# An antibody Fv against a bacterial helix-turn-helix protein

The target is a bacterial helix-turn-helix domain protein, or possibly one domain of it. An antibody Fv is modelled against a site made of helical surface and neighbouring loops.

Target sequence: MKAARLETSPRLQRVLDYLSDGREHSTLDIVVGASVCAVNSCIAELRANGYHITCRREGDVWLYRLVARAEAA

Starting Fv: VH: EVKLLESGGGLVKPGGSLKLSCTASGIIISYYGMSWVRQIPEKRLEWVASIYPDGDTKYPDSVAGRFTISRDNVRNILYLQMSSLRSEDTALYYCARLGTFKYWGQGTLVTVSS VL: DIVMTQAAFSNPVTLGTSASISCRSTKSLLSSSISTFFYWYLQKPGQSPQLLIYQLSIRASGVPNRFSSSGSGTDFTLRISRVEAEDVGVYYCAQNDQGSYTFGGGTKLEIK

Here is the predicted structure of the unmutated complex.
């Protein structure tokens, strides 16, 4: 997958900014709060830019959280 | 264009109470976290309250139990209820969008003095 | 609480030269990429603070590339190349530890 560079991608910067409270956010929260359509792609591209974003499921809802990078195993 | 406008500051005696308001436009505050940050006249910035989109709140120990952040999502207004005020609470109080603090208001001055 | 420490004044600089502003934390912010929660703000005279840098090194929209930020463990530096008159103000570092924010005391940039 080709990931956009964070430095030149306003949509990735909006998602990173929105997740910068360190709290869990649903897919819909990110759509509304960061004004993006393709949340899964934005998350994948942010991970490719080196950001650690956890994901867990609660019922039918996916929850994402920007965290400190995992230490190398 | 996002605009945040604080109001409700004034002179109050120690032990008194005051409620600050922040009217927001260009941003729906229920979709974002919001915070209050104060600036002591000598330049120091201090975070004093946050409310998250889900309604959860957080405070530093310096104000916990004395300050309450709340919001009216219909009117798009953020509040800070302050009680048991002390002289060290004297500051310019800003509302800001929680996270990176990308957006700030102009501040409302609270003076706690005998 | 994590304490952020800054000198109150930078060395005065000549317009067009480089300036550096230092910030130190009492706890390492980079051991697990905590740098994602490190910020720089500028407060120009008579204005509210404005975001310059977030996630340690990402410039906010509209911030010129002559501003850059780096850090290692407990030591962080904002660099300003080719200082301009409008860069005058107080620079604050800040960190966010799981929703608990602390700010440095601010460093005033002065022009000779």
């Amino acid at each position: 997958m080709k990931a956009a560079r964070l430095e030149t991608s306003p949509r990735l910067q909006r998602v990173l900014d929105y997740l910068s409270d360190g709290r869990e956010h649903s897919t819909l929260d990110i759509v509304v709060g960061a004004s993006v359509c393709a949340v899964n792609s934005c998350i994948a591209e942010l991970r490719a830019n080196g950001y650690h974003i956890t994901c867990r499921r609660e019922g039918d809802v996916w929850l994402y959280r920007l965290v400190a990078r995992a230490e190398a195993a | 264009e996002v605009k945040l406008l604080e109001s409700g500051g004034g002179l109050v005696k120690p032990g008194g109470s005051l409620k600050l308001s922040c009217t927001a436009s260009g941003i729906i505050i229920s979709y974002y976290g919001m915070s209050w940050v104060r600036q002591i006249p000598e330049k120091r910035l201090e975070w004093v309250a946050s409310i998250y989109p889900d309604g959860d709140t957080k405070y530093p120990d310096s104000v916990a139990g004395r300050f309450t952040i709340s919001r009216d999502n219909v009117r798009n207004i953020l509040y800070l209820q302050m009680s048991s005020l002390r002289s060290e609470d004297t500051a310019l109080y800003y509302c800001a969008r929680l996270g990176t603090f990308k957006y700030w208001g102009q501040g409302t001055l609270v003076t706690v003095s005998s | 609480d994590i304490v952020m420490t800054q000198a109150a004044f930078s060395n005065p600089v000549t317009l067009g030269t480089s300036a550096s502003i230092s910030c130190r934390s009492t706890k390492s912010l980079l051991s697990s990429s905590i740098s994602t929660f490190f910020y720089w703000y500028l407060q120009k005279p008579g204005q509210s603070p404005q975001l310059l840098i977030y996630q340690l090194s990402i410039r906010a929209s509209g911030v010129p590339n002559r501003f850059s930020s780096s850090g290692s463990g407990t030591d962080f530096t904002l660099r300003i190349s080719r200082v301009e008159a409008e860069d005058v103000g107080v620079y604050y570092c800040a960190q966010n530890d799981q929703g608990s924010y602390t700010f440095g005391g601010g460093t005033k940039l002065e022009i000779k």

All structures and binding outcomes here are predictions from a modelled interface, not measurements. Numbering is sequential along each chain, and antibody residues are marked heavy or light.

At the start, heavy Tyr52, Asp54 and Asp56 surround target Arg23, while heavy Arg97 and Thr100 hold target Asp17. Heavy Tyr31 and Tyr32 meet target Tyr18, Val32 and Gly33. The light chain covers target Leu6, Leu16, Ser20, Gly22 and Leu66.

## The heavy chain around target Arg23 and Asp17

The heavy Tyr52Gln mutant is predicted to be severely impaired in binding. Tyrosine lies against target Arg23, whereas glutamine yields no reliable pose. A plausible reading is that a flexible amide cannot replace the broad ring face supporting the arginine.

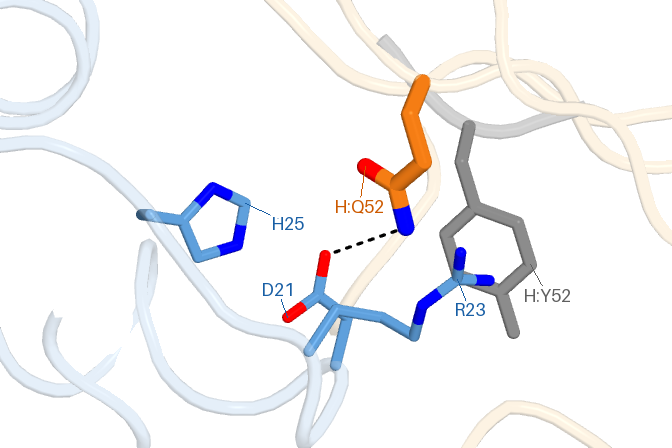
Heavy Tyr52Gln, with the old side chain gray, the new one orange, and target Asp21, Arg23 and His25 blue. Only one of the repeated predictions is pictured each time, with dashes for its possible hydrogen bonds; the text goes by what most predictions agree on, which may be fewer bonds.

In this model, heavy Tyr52Asn appears to leave the antibody worse at binding. The shorter amide also removes the ring beside target Arg23, and again the complex cannot be placed with confidence. The starting Fv remains the working design.

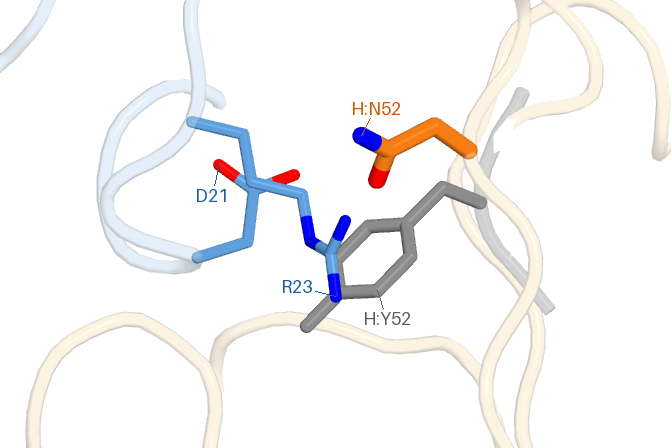
Heavy Tyr52Asn beside target Asp21 and Arg23.

Heavy Gly99Gln with light Ser32Gln seems to hurt predicted binding. Heavy Gly99 only grazes the target, while glutamine presses against target Asp17 and hydrogen-bonds to Asp21 and the Tyr18 backbone. Light position 32 stays peripheral. The added contacts do not explain the loss.

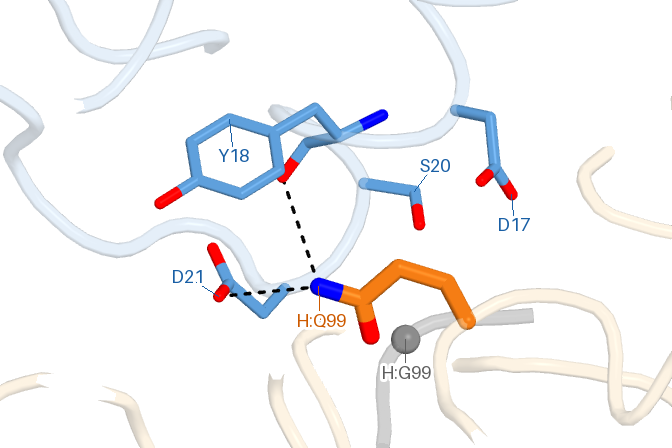
Heavy Gly99Gln with target Asp17, Tyr18, Ser20 and Asp21.

Following heavy Arg97Gly with light Ser33Tyr, the modelled complex is less stable. Target Asp17 loses its salt bridge to heavy Arg97 and its packing with heavy Thr100. Heavy Lys102 takes over the pairing, apparently without compensating, though the light tyrosine, which merely brushes target His52 and Val67, may share the blame.

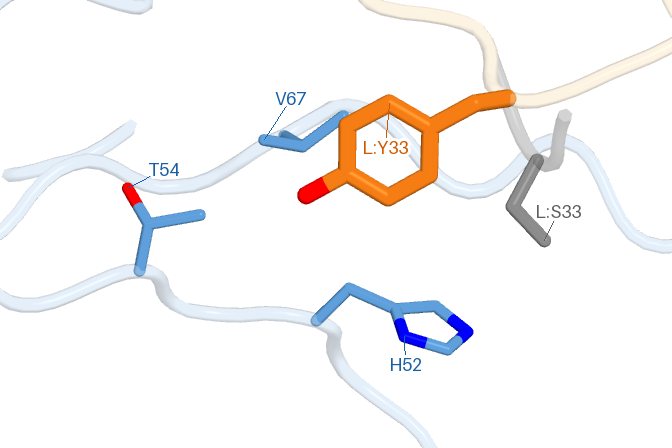
Light Ser33Tyr near target His52, Thr54 and Val67, with the old binder laid onto the new pose.

Predicted binding of the heavy Tyr52Phe/Gly99Asp mutant is impaired. Phenylalanine keeps the ring against target Arg23, but the aspartate sits near target Asp17 and Asp21, and heavy Lys58 approaches target Arg23. Like-charge repulsion is a reasonable suspect, although the missing hydroxyl could also matter.

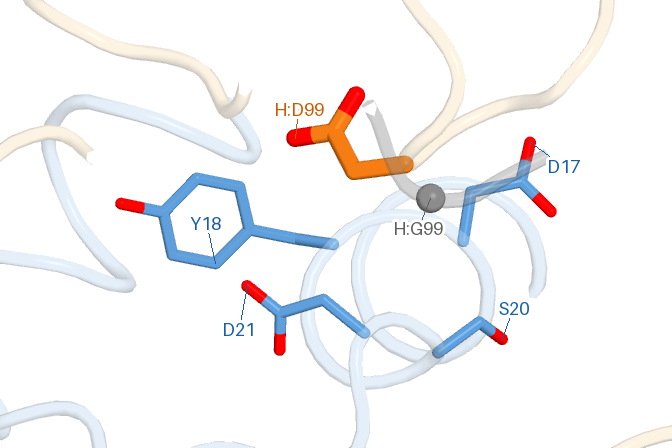
Heavy Gly99Asp with target Asp17, Tyr18, Ser20 and Asp21.

Heavy Tyr52Leu/Arg97Ser leaves the antibody far worse at binding in the model. No dependable pose emerges. The changes remove both the ring on target Arg23 and the charge paired with target Asp17, probably weakening two anchors at once.

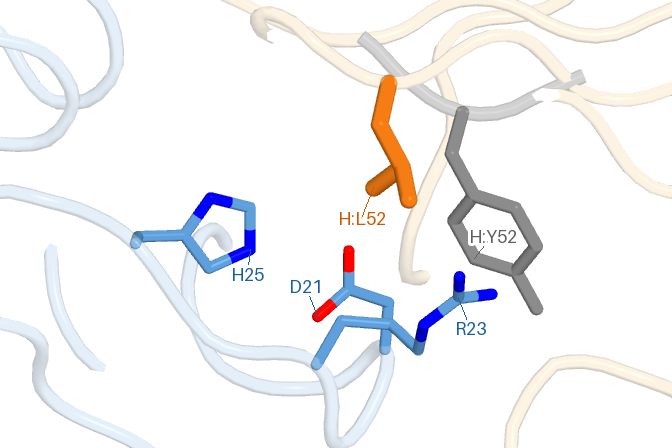
Heavy Tyr52Leu beside target Asp21, Arg23 and His25.

Heavy Pro53Gln seems to help predicted binding greatly. Proline hardly reaches target Tyr18, while glutamine extends to hydrogen-bond with target Asp29. The polar reach may help, as may freeing the CDR-H2 backbone from proline's ring. This change enters the working design.

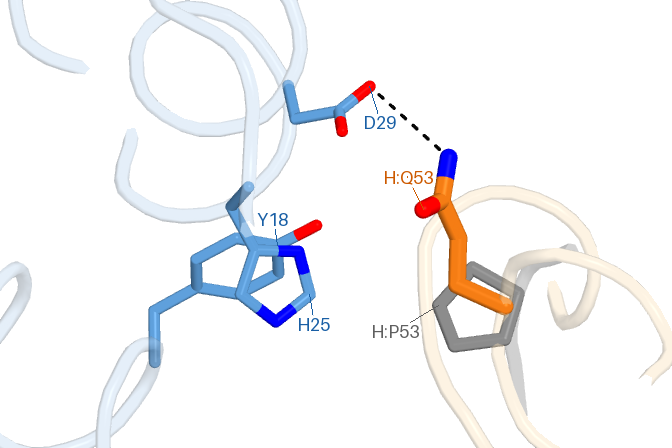
Heavy Pro53Gln with target Tyr18, His25 and Asp29.

After heavy Arg97Pro, the complex is predicted to be less stable. Proline makes no lasting contact, and heavy Lys102 again inherits the salt bridge to target Asp17. Heavy Gln53 gains hydrogen bonds to target Tyr18 and His25, but heavy Tyr32 loses its packing on target Gly33. This single change argues for keeping the arginine, though proline may also distort the loop.

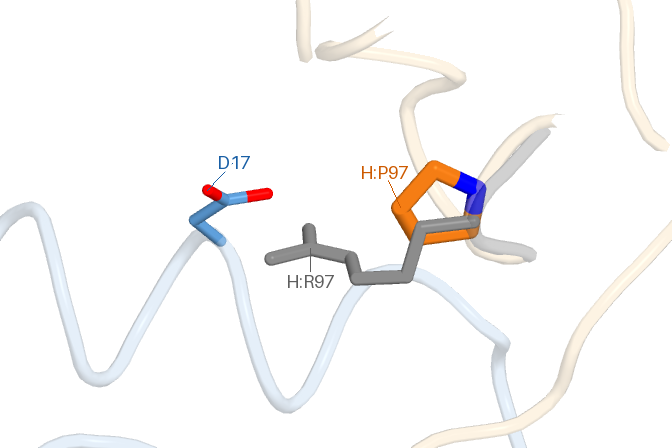
Heavy Arg97Pro beside target Asp17.

## Both chains along the target's helical surface

The mutant combining heavy Tyr32Ile with light Ile58Met shows impaired binding in the model. Heavy Ile32 still meets target Tyr18 but lacks the tyrosine's packing and hydrogen bond at target Gly33, the likelier cause. Methionine preserves the contact with target Leu6, while light Tyr54 slips off target Asp17.

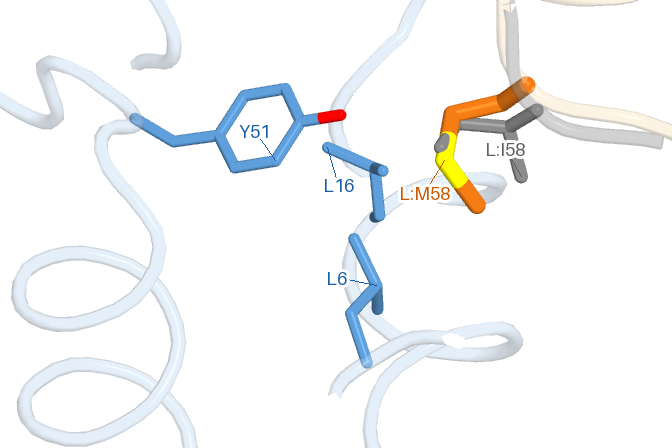
Light Ile58Met with target Leu6, Leu16 and Tyr51.

Light Ile58Leu appears to leave predicted binding about where it was. Either isomer rests on target Leu6, suggesting some freedom in hydrophobic shape. Light Tyr54 again loses its packing on target Asp17, here without evident cost. The working design keeps isoleucine.

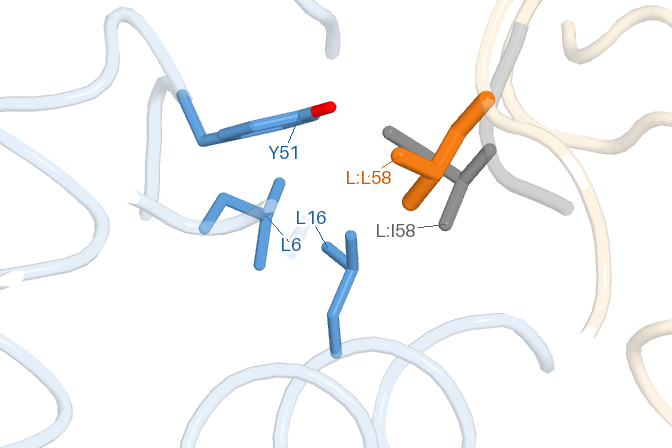
Light Ile58Leu with target Leu6, Leu16 and Tyr51.

Heavy Asp56Trp/Thr100Lys is predicted to hurt binding badly. Tryptophan lies against target Arg23 but gives up the salt bridge. Lysine, despite its charge, forms no salt bridge with target Asp17: it packs there and bonds through its backbone, without threonine's side-chain hydrogen bond. Bulk seems a poor substitute for these short polar groups, although their contributions cannot be separated.

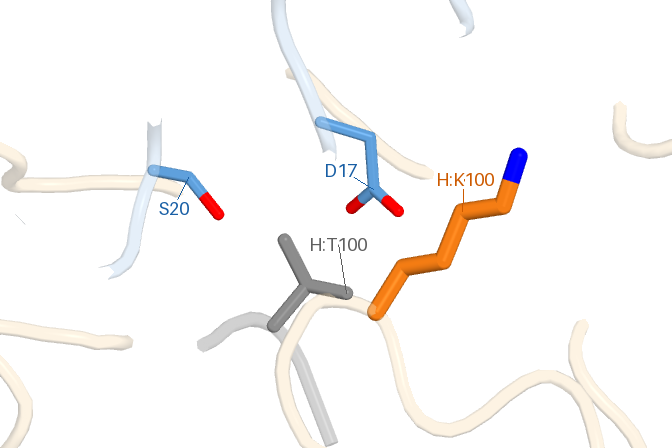
Heavy Thr100Lys beside target Asp17 and Ser20.

Following light Tyr54Asn, the modelled complex is about equally stable. This framework tyrosine covers target Leu16 and Asp17 and bonds to the Gln13 backbone, while asparagine instead hydrogen-bonds to target Ser20. The ring appears dispensable, but the change is not carried forward.

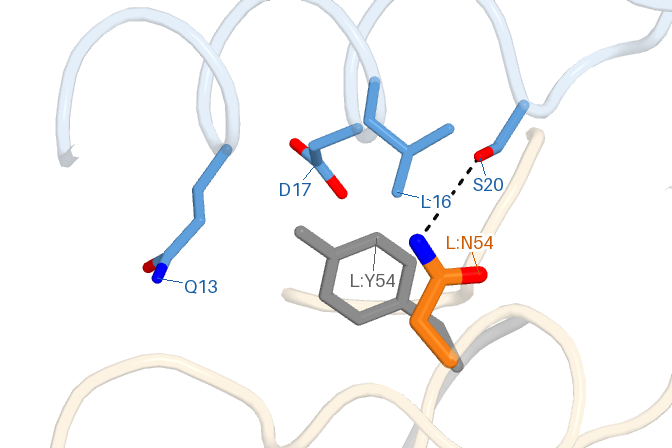
Light Tyr54Asn with target Gln13, Leu16, Asp17 and Ser20.

## The light-chain loops and their heavy-chain neighbours

For the light Ser35Asn/Tyr101Trp mutant, predicted binding is improved. Serine only skims the target, whereas asparagine fits against target Tyr51, His52 and Leu66 and hydrogen-bonds to the His52 and Val67 backbones. Light Asp97 also gains a salt bridge to target Arg69. An amide suits exposed backbone, and neither ring at light 101 makes steady contact, so asparagine is the likelier contributor, though it is not tested alone. Both changes join the working design.

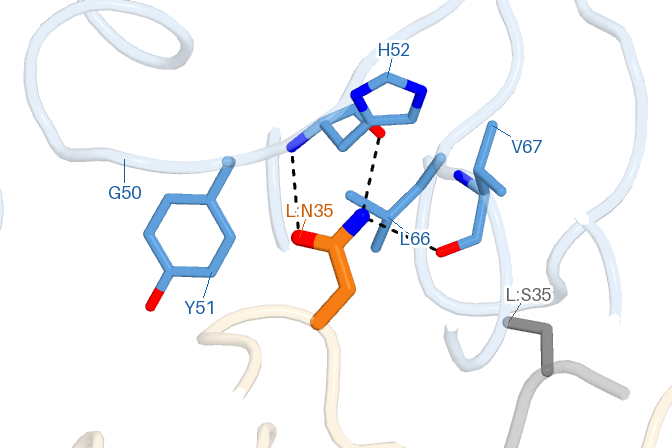
Light Ser35Asn with target Tyr51, His52, Leu66 and Val67, with the old binder laid onto the new pose.

In this model, heavy Thr100Asn with light Ile34Leu appears to weaken binding. Asparagine hydrogen-bonds to target Asp17 and Ser20 but loses threonine's packing and backbone bond to the aspartate. Leucine adds contact with target Val67, where isoleucine had no steady partner. The lost fit at target Asp17 may outweigh that gain.

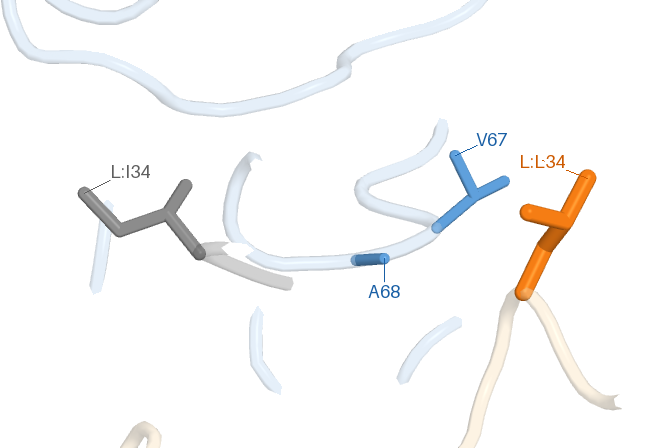
Light Ile34Leu near target Val67 and Ala68, with the old binder laid onto the new pose.

The reversion heavy Gln53Pro seems to hurt predicted binding greatly. In the current working design, glutamine only brushes target Tyr18, His25 and Asp29, and proline grazes Tyr18 alone. Such faint contacts do not explain so large an effect, which points toward loop conformation more than the earlier hydrogen bond.

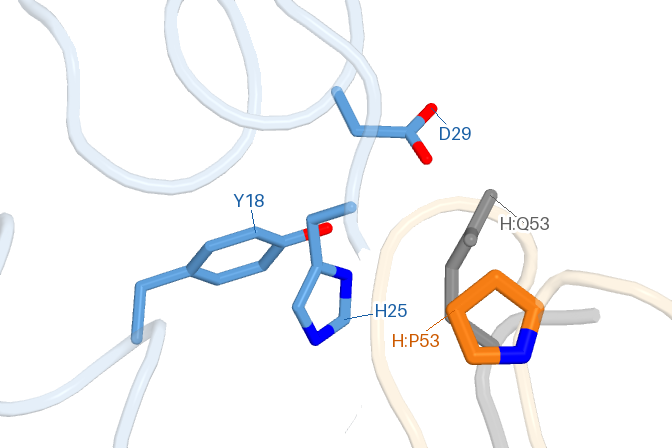
Heavy Gln53Pro with target Tyr18, His25 and Asp29.

With light Leu29Gln/Asp97Tyr, the computed stability of the complex is essentially the same. Light position 29 has no steady contact either way. The salt bridge to target Arg69 disappears, as do the contacts of light Asn35 with target His52 and Leu66, so these seem nonessential. Neither change is kept.

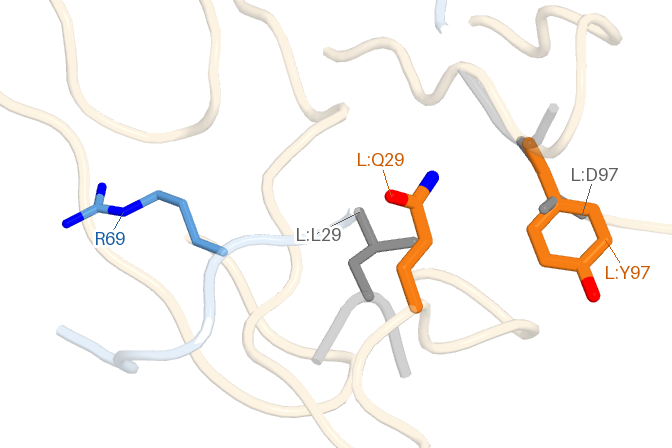
Light Leu29Gln/Asp97Tyr with target Arg69.

The light Phe37Asn mutant is roughly unchanged in predicted binding. Phenylalanine spans target Ser20, Gly22 and Leu66 through Ala68, while asparagine scarcely reaches the surface, and light Asp97 loses its salt bridge. The contacts do not explain this tolerance. Phenylalanine stays.

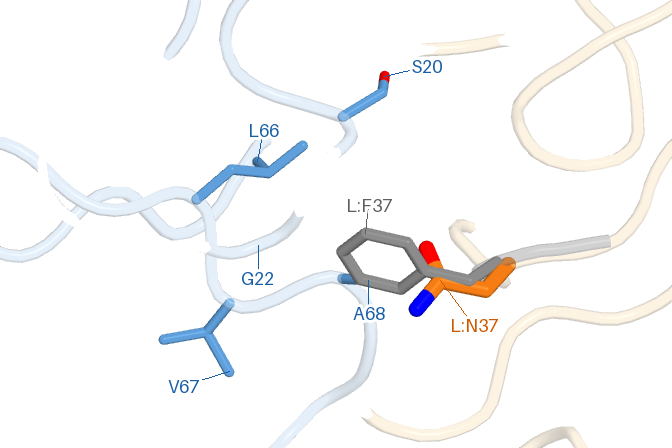
Light Phe37Asn with target Ser20, Gly22, Leu66, Val67 and Ala68.

Light Ile34Arg/Tyr54Leu appears to leave the antibody better at binding in the model. Where isoleucine had no steady contact, arginine lies along target Gly50 and Tyr51, hydrogen-bonding to Tyr51 and the Asn49 backbone, while its own backbone pairs with Gly50. Leucine maintains the hydrophobic contact with target Leu16, and light Ser28 and Ser31 now engage target Arg69. Arginine's length and hydrogen-bond donors plausibly suit this loop, but neither change is isolated. Both are kept.

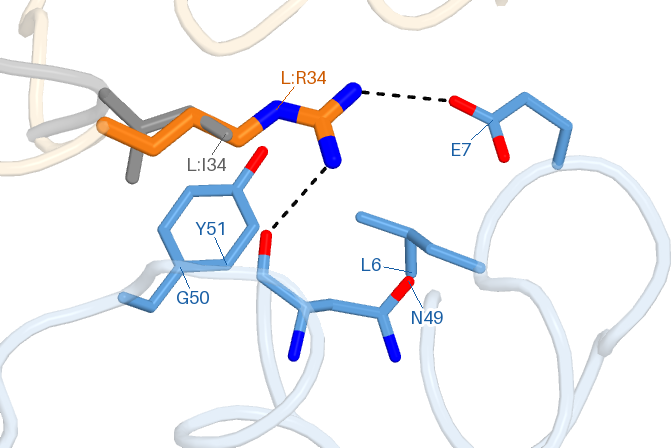
Light Ile34Arg with target Leu6, Glu7, Asn49, Gly50 and Tyr51.

## The interface as a whole

The best design carries heavy Pro53Gln and light Ile34Arg/Ser35Asn/Tyr54Leu/Tyr101Trp. It is predicted to bind far better than the starting Fv, with a confidently modelled interface.

Final Fv: VH: EVKLLESGGGLVKPGGSLKLSCTASGIIISYYGMSWVRQIPEKRLEWVASIYQDGDTKYPDSVAGRFTISRDNVRNILYLQMSSLRSEDTALYYCARLGTFKYWGQGTLVTVSS VL: DIVMTQAAFSNPVTLGTSASISCRSTKSLLSSSRNTFFYWYLQKPGQSPQLLILQLSIRASGVPNRFSSSGSGTDFTLRISRVEAEDVGVYYCAQNDQGSWTFGGGTKLEIK

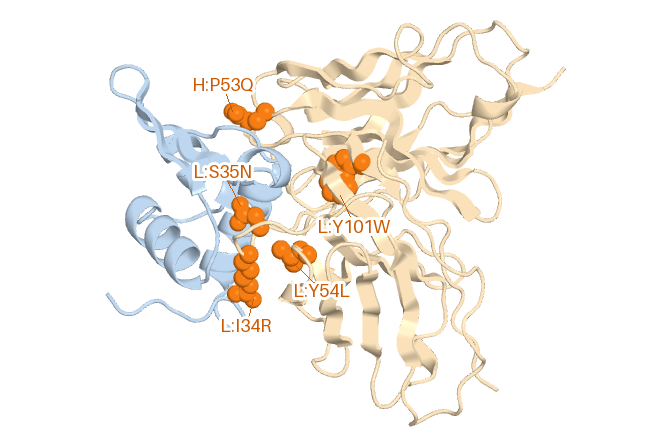
The final complex, with the target pale blue, the binder pale orange and the side chains that differ from the start as orange spheres.

The predictions favor a heavy chain that matches the target's charges closely. Target Arg23 is best served by an aromatic ring at heavy 52 with aspartates at 54 and 56, and target Asp17 by heavy Arg97 and the compact Thr100. Heavy Tyr32 appears worth keeping for its reach to target Gly33. The clearest single gain is glutamine in place of proline at heavy 53.

On the light chain, the predictions favor side chains that reach target backbone and donate hydrogen bonds: arginine at 34 and asparagine at 35, each supported only as part of a pair. Light 37, 54, 58 and 97 appear more forgiving.

The changes to avoid are non-aromatic residues at heavy 52, proline at heavy 53 and loss of heavy Arg97. Paired mutants also caution against enlarging heavy Gly99 or replacing heavy Asp56 or Thr100, even when the new side chain adds contacts.